Q: An isoleucine on a strand, flanked by aromatic residues, offers a binder both a greasy side chain and a backbone edge. The site belongs to a bacterial PilZ domain-containing protein, and the binder is a nanobody.

Target: MASESADIDRRGQKRYIMREGTYAFLRPPSNKIGQIIDISMSGLAFCYFSTNGASRDAQGLDLLVEEGLCLENIPYTTVNDFVLPNEQPFSQITMRRRCIKFGPLSVKHKQHLQQLIERYGCEA

Starting nanobody: EVQLVESGGGLVQAGGSLGLSCSASGLVLLILMTGWYRQAPGKQREFVARISNGGSTYYADTVKGRFTISRDNAKNTVYLQMNSLKPEDTAVYYCSSLTYDAETYWGQGTLVTVSS

A model of the two together, with the target as the first chain:
Amino acid sequence: MASESADIDRRGQKRYIMREGTYAFLRPPSNKIGQIIDISMSGLAFCYFSTNGASRDAQGLDLLVEEGLCLENIPYTTVNDFVLPNEQPFSQITMRRRCIKFGPLSVKHKQHLQQLIERYGCEA
Amino acid sequence: EVQLVESGGGLVQAGGSLGLSCSASGLVLLILMTGWYRQAPGKQREFVARISNGGSTYYADTVKGRFTISRDNAKNTVYLQMNSLKPEDTAVYYCSSLTYDAETYWGQGTLVTVSS
């Protein structure tokens, strides 16, 4: 379904690079927020800083924009979480990239997700 | 842990300008965004402006075009430049930061009084 192979996710969905100002929040107990890097209708990747390794998973996640909450309580599973190089190697603070896939989405979740991608996503 | 200290509040005449500062210390690398809120007597605290660590800004409609939020990363300081002030801008202004751990930190507040 993707127009470019480098821009598709594992499930064949078109992936979009997200503009600054969009965030993923992993609900408690993880309680972690980070900047969304890319997104598709089936998942997203976001970056965050941590002082204690990879964040735990949560029961759900919220997607936020500068204006406020955009989608709430999206079911998800983590696909990958790895450390990225940062400007302060050997510091207690690490930058990490978390890749997630969405669980079953409601009709409203799908509509709001499409709107989020249309407003903040770009192909390159 | 993060600590925030506001400064710059005071008395100013309507139509005038005033600049506020919010200095951050502690684990400042964990800050995702910093913003300004205000609370007038008898009213709920309301959003004024915020700036992300990437530089993106967002303003409440009531201040858009009159207020400018900015940051100096070398000083770990966020500024709010307030122009064309009106009596209804009178409030205690609070600096607030949100971290990647979804923790919110608040400063002590600084009073801005706009006289007619």
């Amino acid at each position: 379904m993707a127009s470019e192979s480098a821009d598709i996710d594992r499930r064949g969905q078109k992936r979009y690079i997200m503009r600054e100002g969009t965030y993923a929040f992993l609900r408690p107990p993880s309680n972690k927020i980070g900047q969304i890097i890319d997104i598709s209708m089936s998942g997203l990747a976001f970056c965050y800083f941590s002082t204690n390794g990879a964040s735990r998973d949560a029961q759900g996640l919220d997607l936020l924009v500068e204006e406020g909450l955009c989608l709430e309580n999206i079911p998800y599973t983590t696909v990958n979480d790895f450390v990225l190089p940062n400007e302060q190697p050997f510091s207690q603070i690490t930058m990490r990239r978390r890749c997630i896939k969405f669980g079953p989405l409601s009709v409203k979740h799908k509509q709001h997700l499409q709107q989020l991608i249309e407003r903040y996503g770009c192909e390159a | 842990e993060v600590q925030l200290v506001e400064s710059g509040g005071g008395l100013v005449q309507a139509g005038g300008s005033l600049g506020l500062s919010c200095s951050a210390s502690g684990l400042v690398l964990l800050i995702l965004m910093t913003g300004w809120y205000r609370q007038a007597p008898g009213k709920q605290r309301e959003f004024v402006a915020r700036i992300s660590n990437g530089g993106s800004t967002y303003y409440a409609d009531t201040v858009k075009g009159r207020f400018t939020i900015s940051r100096d990363n070398a000083k770990n300081t966020v500024y709010l430049q307030m122009n064309s002030l009106k009596p209804e801008d009178t409030a205690v202004y609070y600096c607030s930061s949100l971290t990647y751990d979804a923790e919110t930190y608040w400063g002590q507040g600084t009073l801005v009084t706009v006289s007619s």

How does the nanobody sit?

A: Every structure and effect here is computed, and none is confirmed by experiment. Numbering is sequential along each chain, not an antibody scheme. CDR1 covers target Tyr23, Ile33 and Ile93, CDR2 faces target Glu20, Glu66 and Glu67, and CDR3 runs along the Ile33 strand.

Q: What does p.Leu29Met/p.Ser56Ile/p.Asp101Leu do to the nanobody?

A: It is predicted to impair binding, and no reliable pose emerges. In CDR3, Asp101 forms a salt bridge with target Lys32, which leucine cannot. That may matter, but the other substitutions could share the blame.

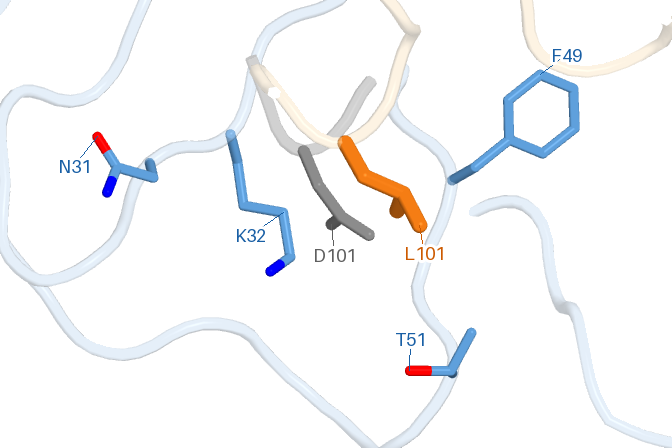
Position 101 in p.Asp101Leu near target Asn31 and Lys32, with the old side chain gray, the new one orange and target residues blue. The close-ups each come from a single predicted structure, whose polar contacts are dashed; the discussion ignores those that don't recur across predictions.

Q: And p.Asp101Glu?

A: Predicted affinity rises. The acid trades target Lys32 and Asn31 for hydrogen bonds to target Ser50 and Thr51, probably thanks to its longer reach. This mutant becomes the best design so far.

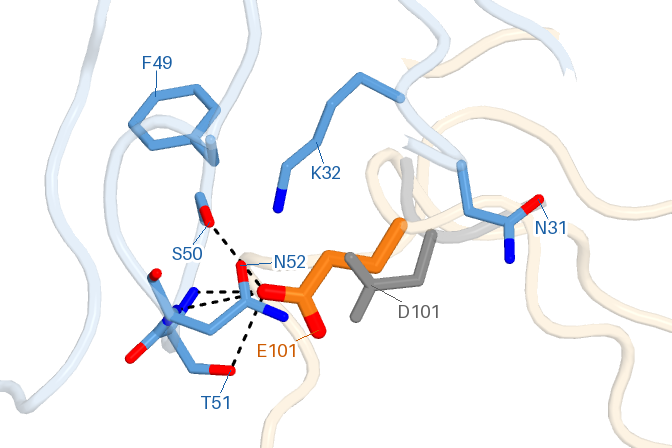
The p.Asp101Glu site with target Lys32, Ser50 and Thr51.

Q: What about p.Leu29Met alone, in CDR1?

A: It is inferior by the score. Leucine rests against target Phe49 and Ile93, whereas methionine keeps only Ile93, and nearby contacts with target Thr51 thin out. The unbranched chain may fill this hydrophobic patch less well.

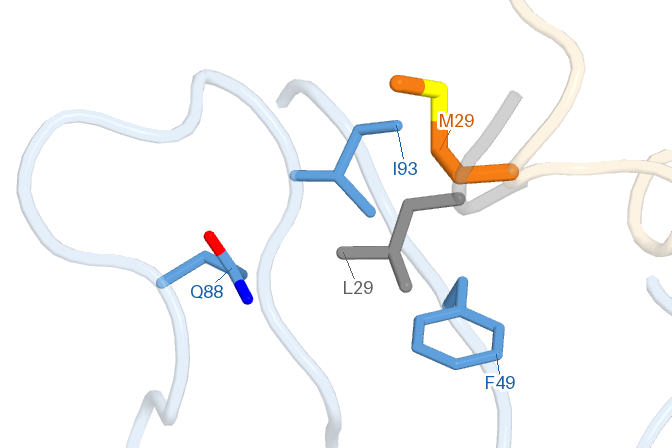
The p.Leu29Met site with target Phe49, Gln88 and Ile93.

Q: And p.Leu29Ile?

A: Predicted affinity falls sharply, with no dependable pose. Isoleucine is just as greasy but branches nearer the backbone, which might disturb the fit against target Phe49 and Ile93 in this design.

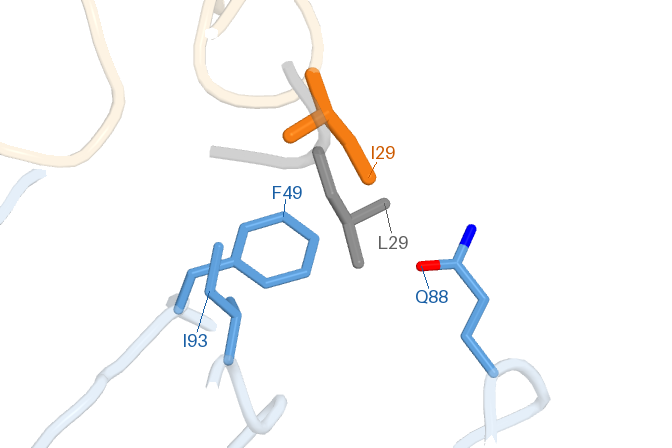
The p.Leu29Ile site beside target Phe49 and Ile93.

Q: How does p.Arg50Lys/p.Tyr58Arg/p.Tyr100Thr fare?

A: It is far inferior by the score, and its placement is uncertain. In CDR2, Arg50 hydrogen-bonds to the backbone of target Glu66, and Tyr58 lies against Glu66 and Glu67. In CDR3, Tyr100 covers target Gly34, Tyr48 and Phe49. Losing the rings plausibly costs packing, though no substitution is isolated.

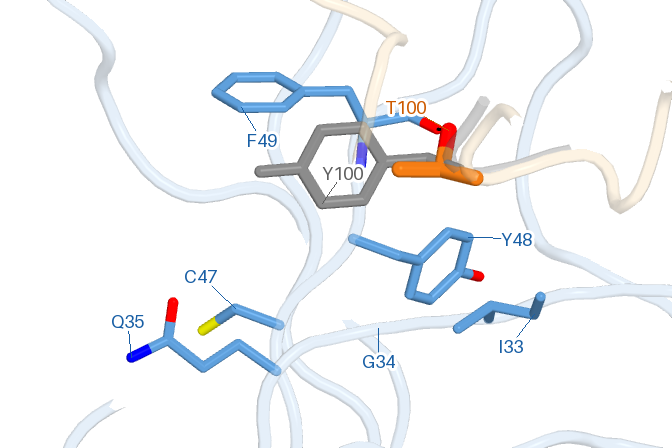
The p.Tyr100Thr site with target Ile33, Tyr48 and Phe49.

Q: What of p.Leu29Ile/p.Leu32Met?

A: The pair is predicted to impair binding and yields no trustworthy pose. Binder Leu32 touches target Tyr23, Ile33 and Gln35, but p.Leu29Ile already scores poorly alone, so methionine need not be at fault.

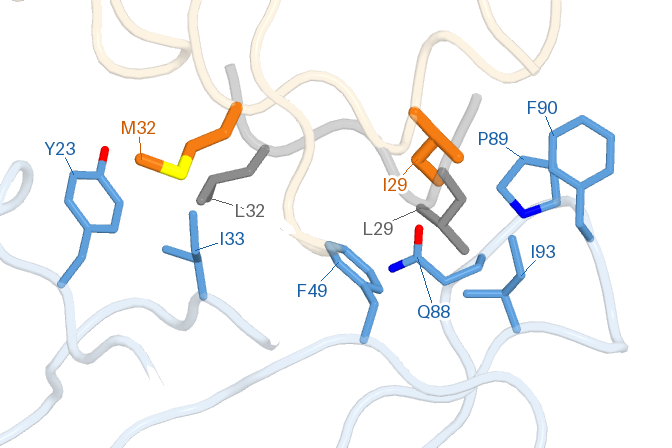
The p.Leu29Ile/p.Leu32Met sites with target Tyr23, Ile33 and Phe49.

Q: And p.Leu98Val/p.Ala102Phe, in CDR3?

A: Predicted affinity falls steeply, leaving the pose unresolved. Both original residues lean on target Ile33, and Ala102 also meets target Asn31. Valine may fall short, or phenylalanine may crowd the strand.

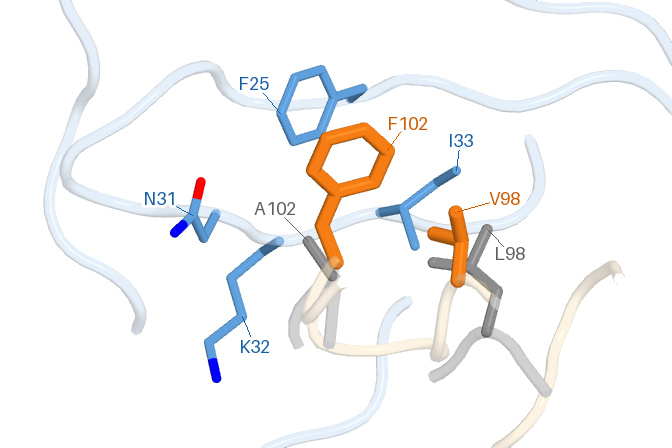
The p.Leu98Val/p.Ala102Phe sites with target Phe25, Asn31 and Ile33.

Q: What happens with p.Leu29Ile/p.Gly54Asn/p.Tyr100Phe?

A: It is about level by the score. Ile29 swaps target Ile93 for Phe90, Phe100 keeps the backbone hydrogen bond to target Ile33, and Asn54 in CDR2 only grazes the acidic loops. Binder Ser52 gains a hydrogen bond to target Glu66 while some contacts with target Thr51 and Tyr23 go, so gains and losses may cancel. Nothing is carried forward.

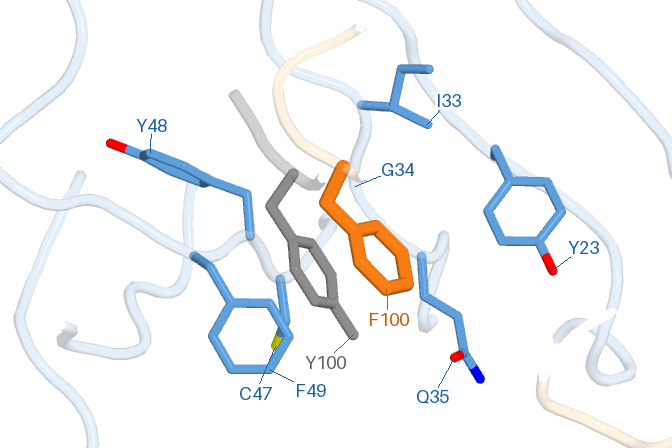
The p.Tyr100Phe site with target Tyr23, Ile33 and Phe49.

Q: And p.Leu32Tyr/p.Tyr100Arg?

A: This is predicted to impair binding severely, with no credible pose. Both positions adjoin target Ile33, where a bulkier ring and a new charge could each be hard to accommodate.

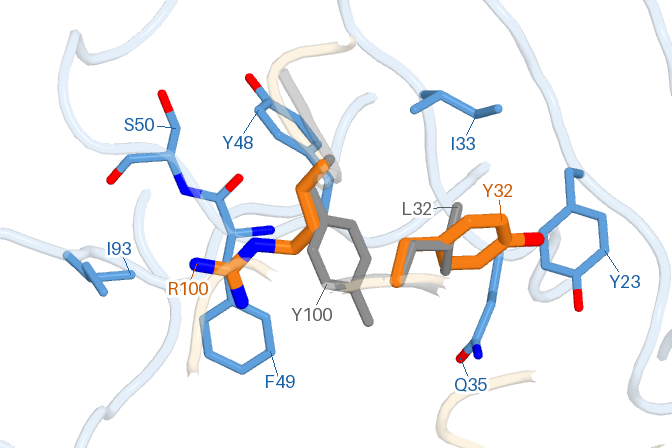
The p.Leu32Tyr/p.Tyr100Arg mutant laid onto the earlier pose, near target Tyr23, Ile33 and Phe49.

Q: What about p.Ser56Thr/p.Tyr100Phe?

A: It is far inferior by the score and cannot be placed reliably. Binder Ser56 only brushes target Glu20, Gly21 and Glu66, and phenylalanine retains the ring at 100, so the contacts offer little explanation.

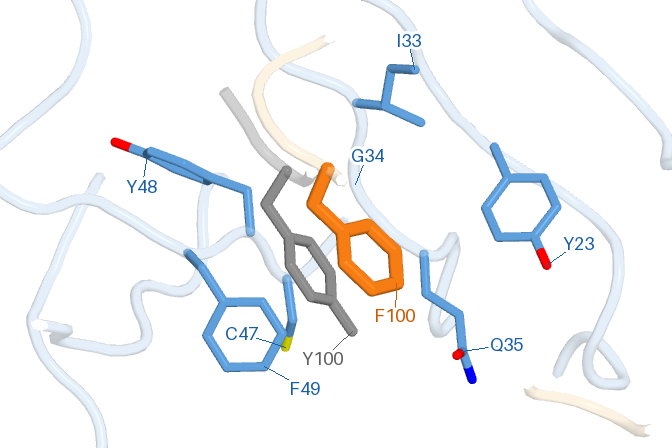
The p.Tyr100Phe site amid target Ile33, Tyr48 and Phe49.

Q: And p.Gly54Asn by itself?

A: Predicted affinity falls a long way, and the pose is uncertain. Glycine hardly reaches target Glu20, so lost contact is an unlikely cause. In this design the loop may need its flexibility.

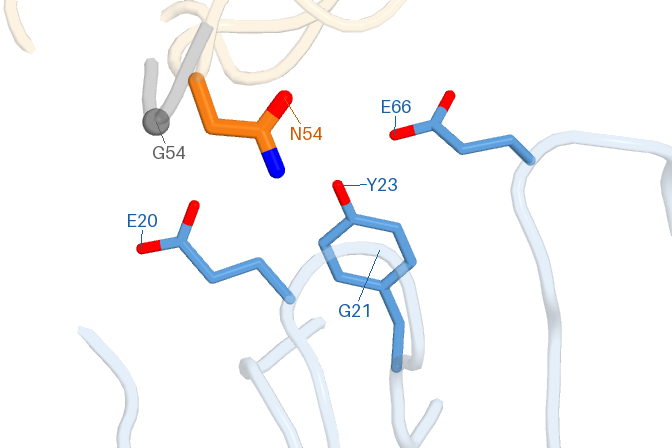
The p.Gly54Asn site with target Glu20, Tyr23 and Glu66.

Q: And p.Tyr100Phe by itself?

A: It is predicted to impair binding greatly, again without a firm pose. Only the hydroxyl goes, and tyrosine's hydrogen bond to target Ile33 uses its backbone, so the contacts do not explain the drop.

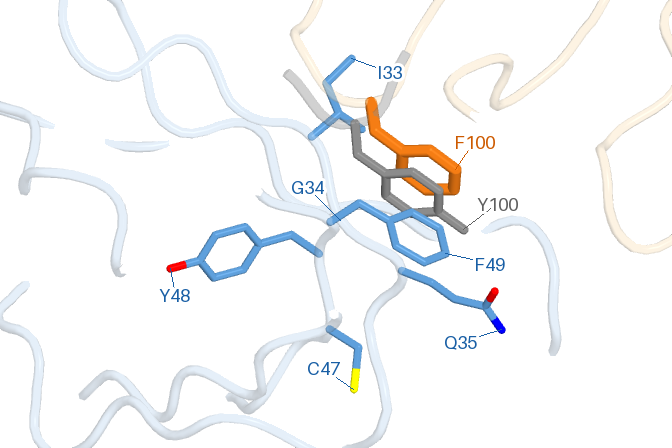
The p.Tyr100Phe site beside target Ile33, Gly34 and Phe49.

Q: How about p.Leu29Ile/p.Gly54Asn/p.Ser56Asn?

A: Predicted affinity rises sharply. Where glycine and serine barely reach the target, Asn54 now hydrogen-bonds to target Tyr23 and Glu66, and Asn56 to Glu66, as does binder Ser52. Ile29 moves from target Ile93 to Phe90 while keeping Phe49. Amides are good donors for a carboxylate, and since p.Leu29Ile and p.Gly54Asn each score poorly alone, the gain seems to depend on the combination. All three enter the best design so far.

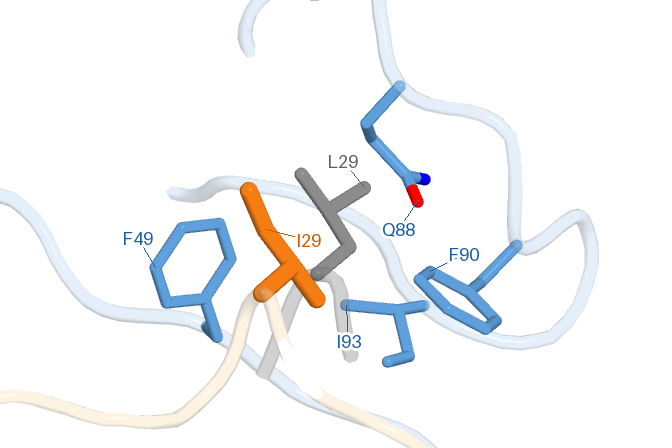
The p.Leu29Ile site with target Phe49, Phe90 and Ile93.

Q: What does p.Leu32Met/p.Tyr100Phe do from there?

A: It is predicted to improve binding, and both substitutions are kept. Met32 retains leucine's contacts with target Tyr23 and Ile33, and Phe100 retains tyrosine's with those residues and Phe49. Binder Glu101 even loses a backbone hydrogen bond to target Asn31, so the contacts do not account for the gain. Given its earlier showing, the value of Phe100 apparently depends on context.

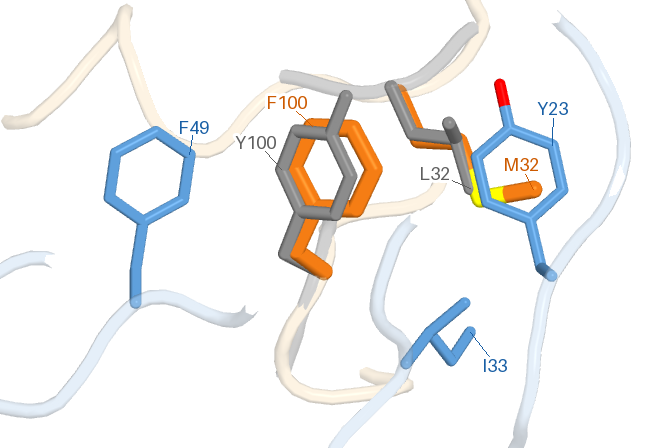
The p.Leu32Met/p.Tyr100Phe sites with target Tyr23, Ile33 and Phe49.

Q: And p.Asn54Thr?

A: It is inferior by the score. Threonine keeps the hydrogen bond to target Glu66 but loses the one to Tyr23, and CDR1 loses contact with target Gln88 and Phe90. The longer amide seems better able to bridge Tyr23 and Glu66.

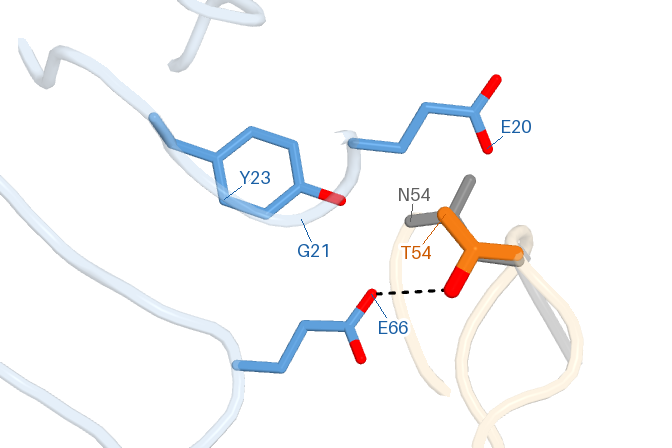
The p.Asn54Thr site with target Glu20, Tyr23 and Glu66.

Q: What about p.Gly26Met/p.Arg50Ser/p.Phe100Tyr?

A: Predicted affinity falls heavily, with no convincing pose. Serine is probably too short to replace the hydrogen bond from Arg50 to the target Glu66 backbone. Added bulk at 26, near target Phe90, or the restored hydroxyl could also contribute.

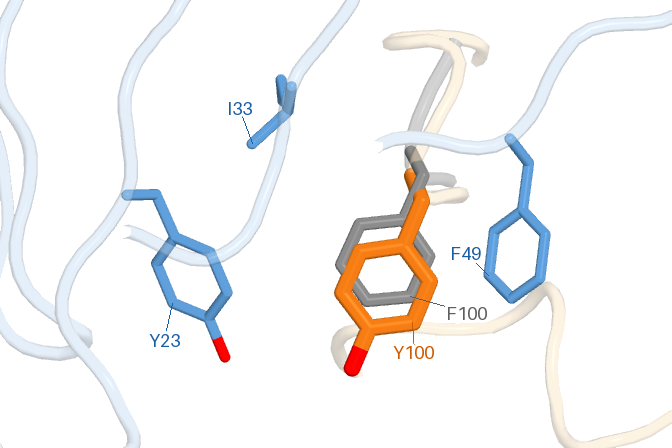
The p.Phe100Tyr site laid onto the earlier pose, with target Tyr23, Ile33 and Phe49.

Q: Which design comes out on top?

A: The one carrying p.Leu29Ile/p.Leu32Met/p.Gly54Asn/p.Ser56Asn/p.Tyr100Phe/p.Asp101Glu. It is far superior to the start by the score, with a confidently modelled interface.

Its sequence: EVQLVESGGGLVQAGGSLGLSCSASGLVILIMMTGWYRQAPGKQREFVARISNNGNTYYADTVKGRFTISRDNAKNTVYLQMNSLKPEDTAVYYCSSLTFEAETYWGQGTLVTVSS

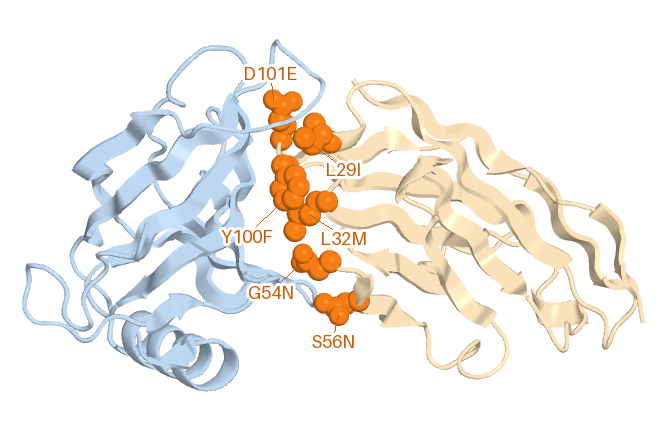
The whole final complex, with the target pale blue, the binder pale orange and side chains that differ from the start as orange spheres.

Q: So what does this target want?

A: The predictions favor hydrogen-bond donors around target Glu66, supplied by binder Arg50, Ser52, Asn54, Asn56 and Tyr58. They favor hydrophobic side chains at binder positions 27, 29 and 30 against target Phe49, Phe90 and Ile93. Target Tyr23 and Ile33 take methionine at 32 and an aromatic ring at 100, whose backbone pairs with Ile33. Glutamate suits 101, which in the final model forms a salt bridge with target Lys32.

Mutants that lose the ring at 100, Arg50 or the acid at 101, or that enlarge Ala102, all score worse, though always alongside other substitutions. Avoid those changes provisionally, and avoid judging substitutions only singly, because Ile29, Asn54 and Phe100 are favored only in combination.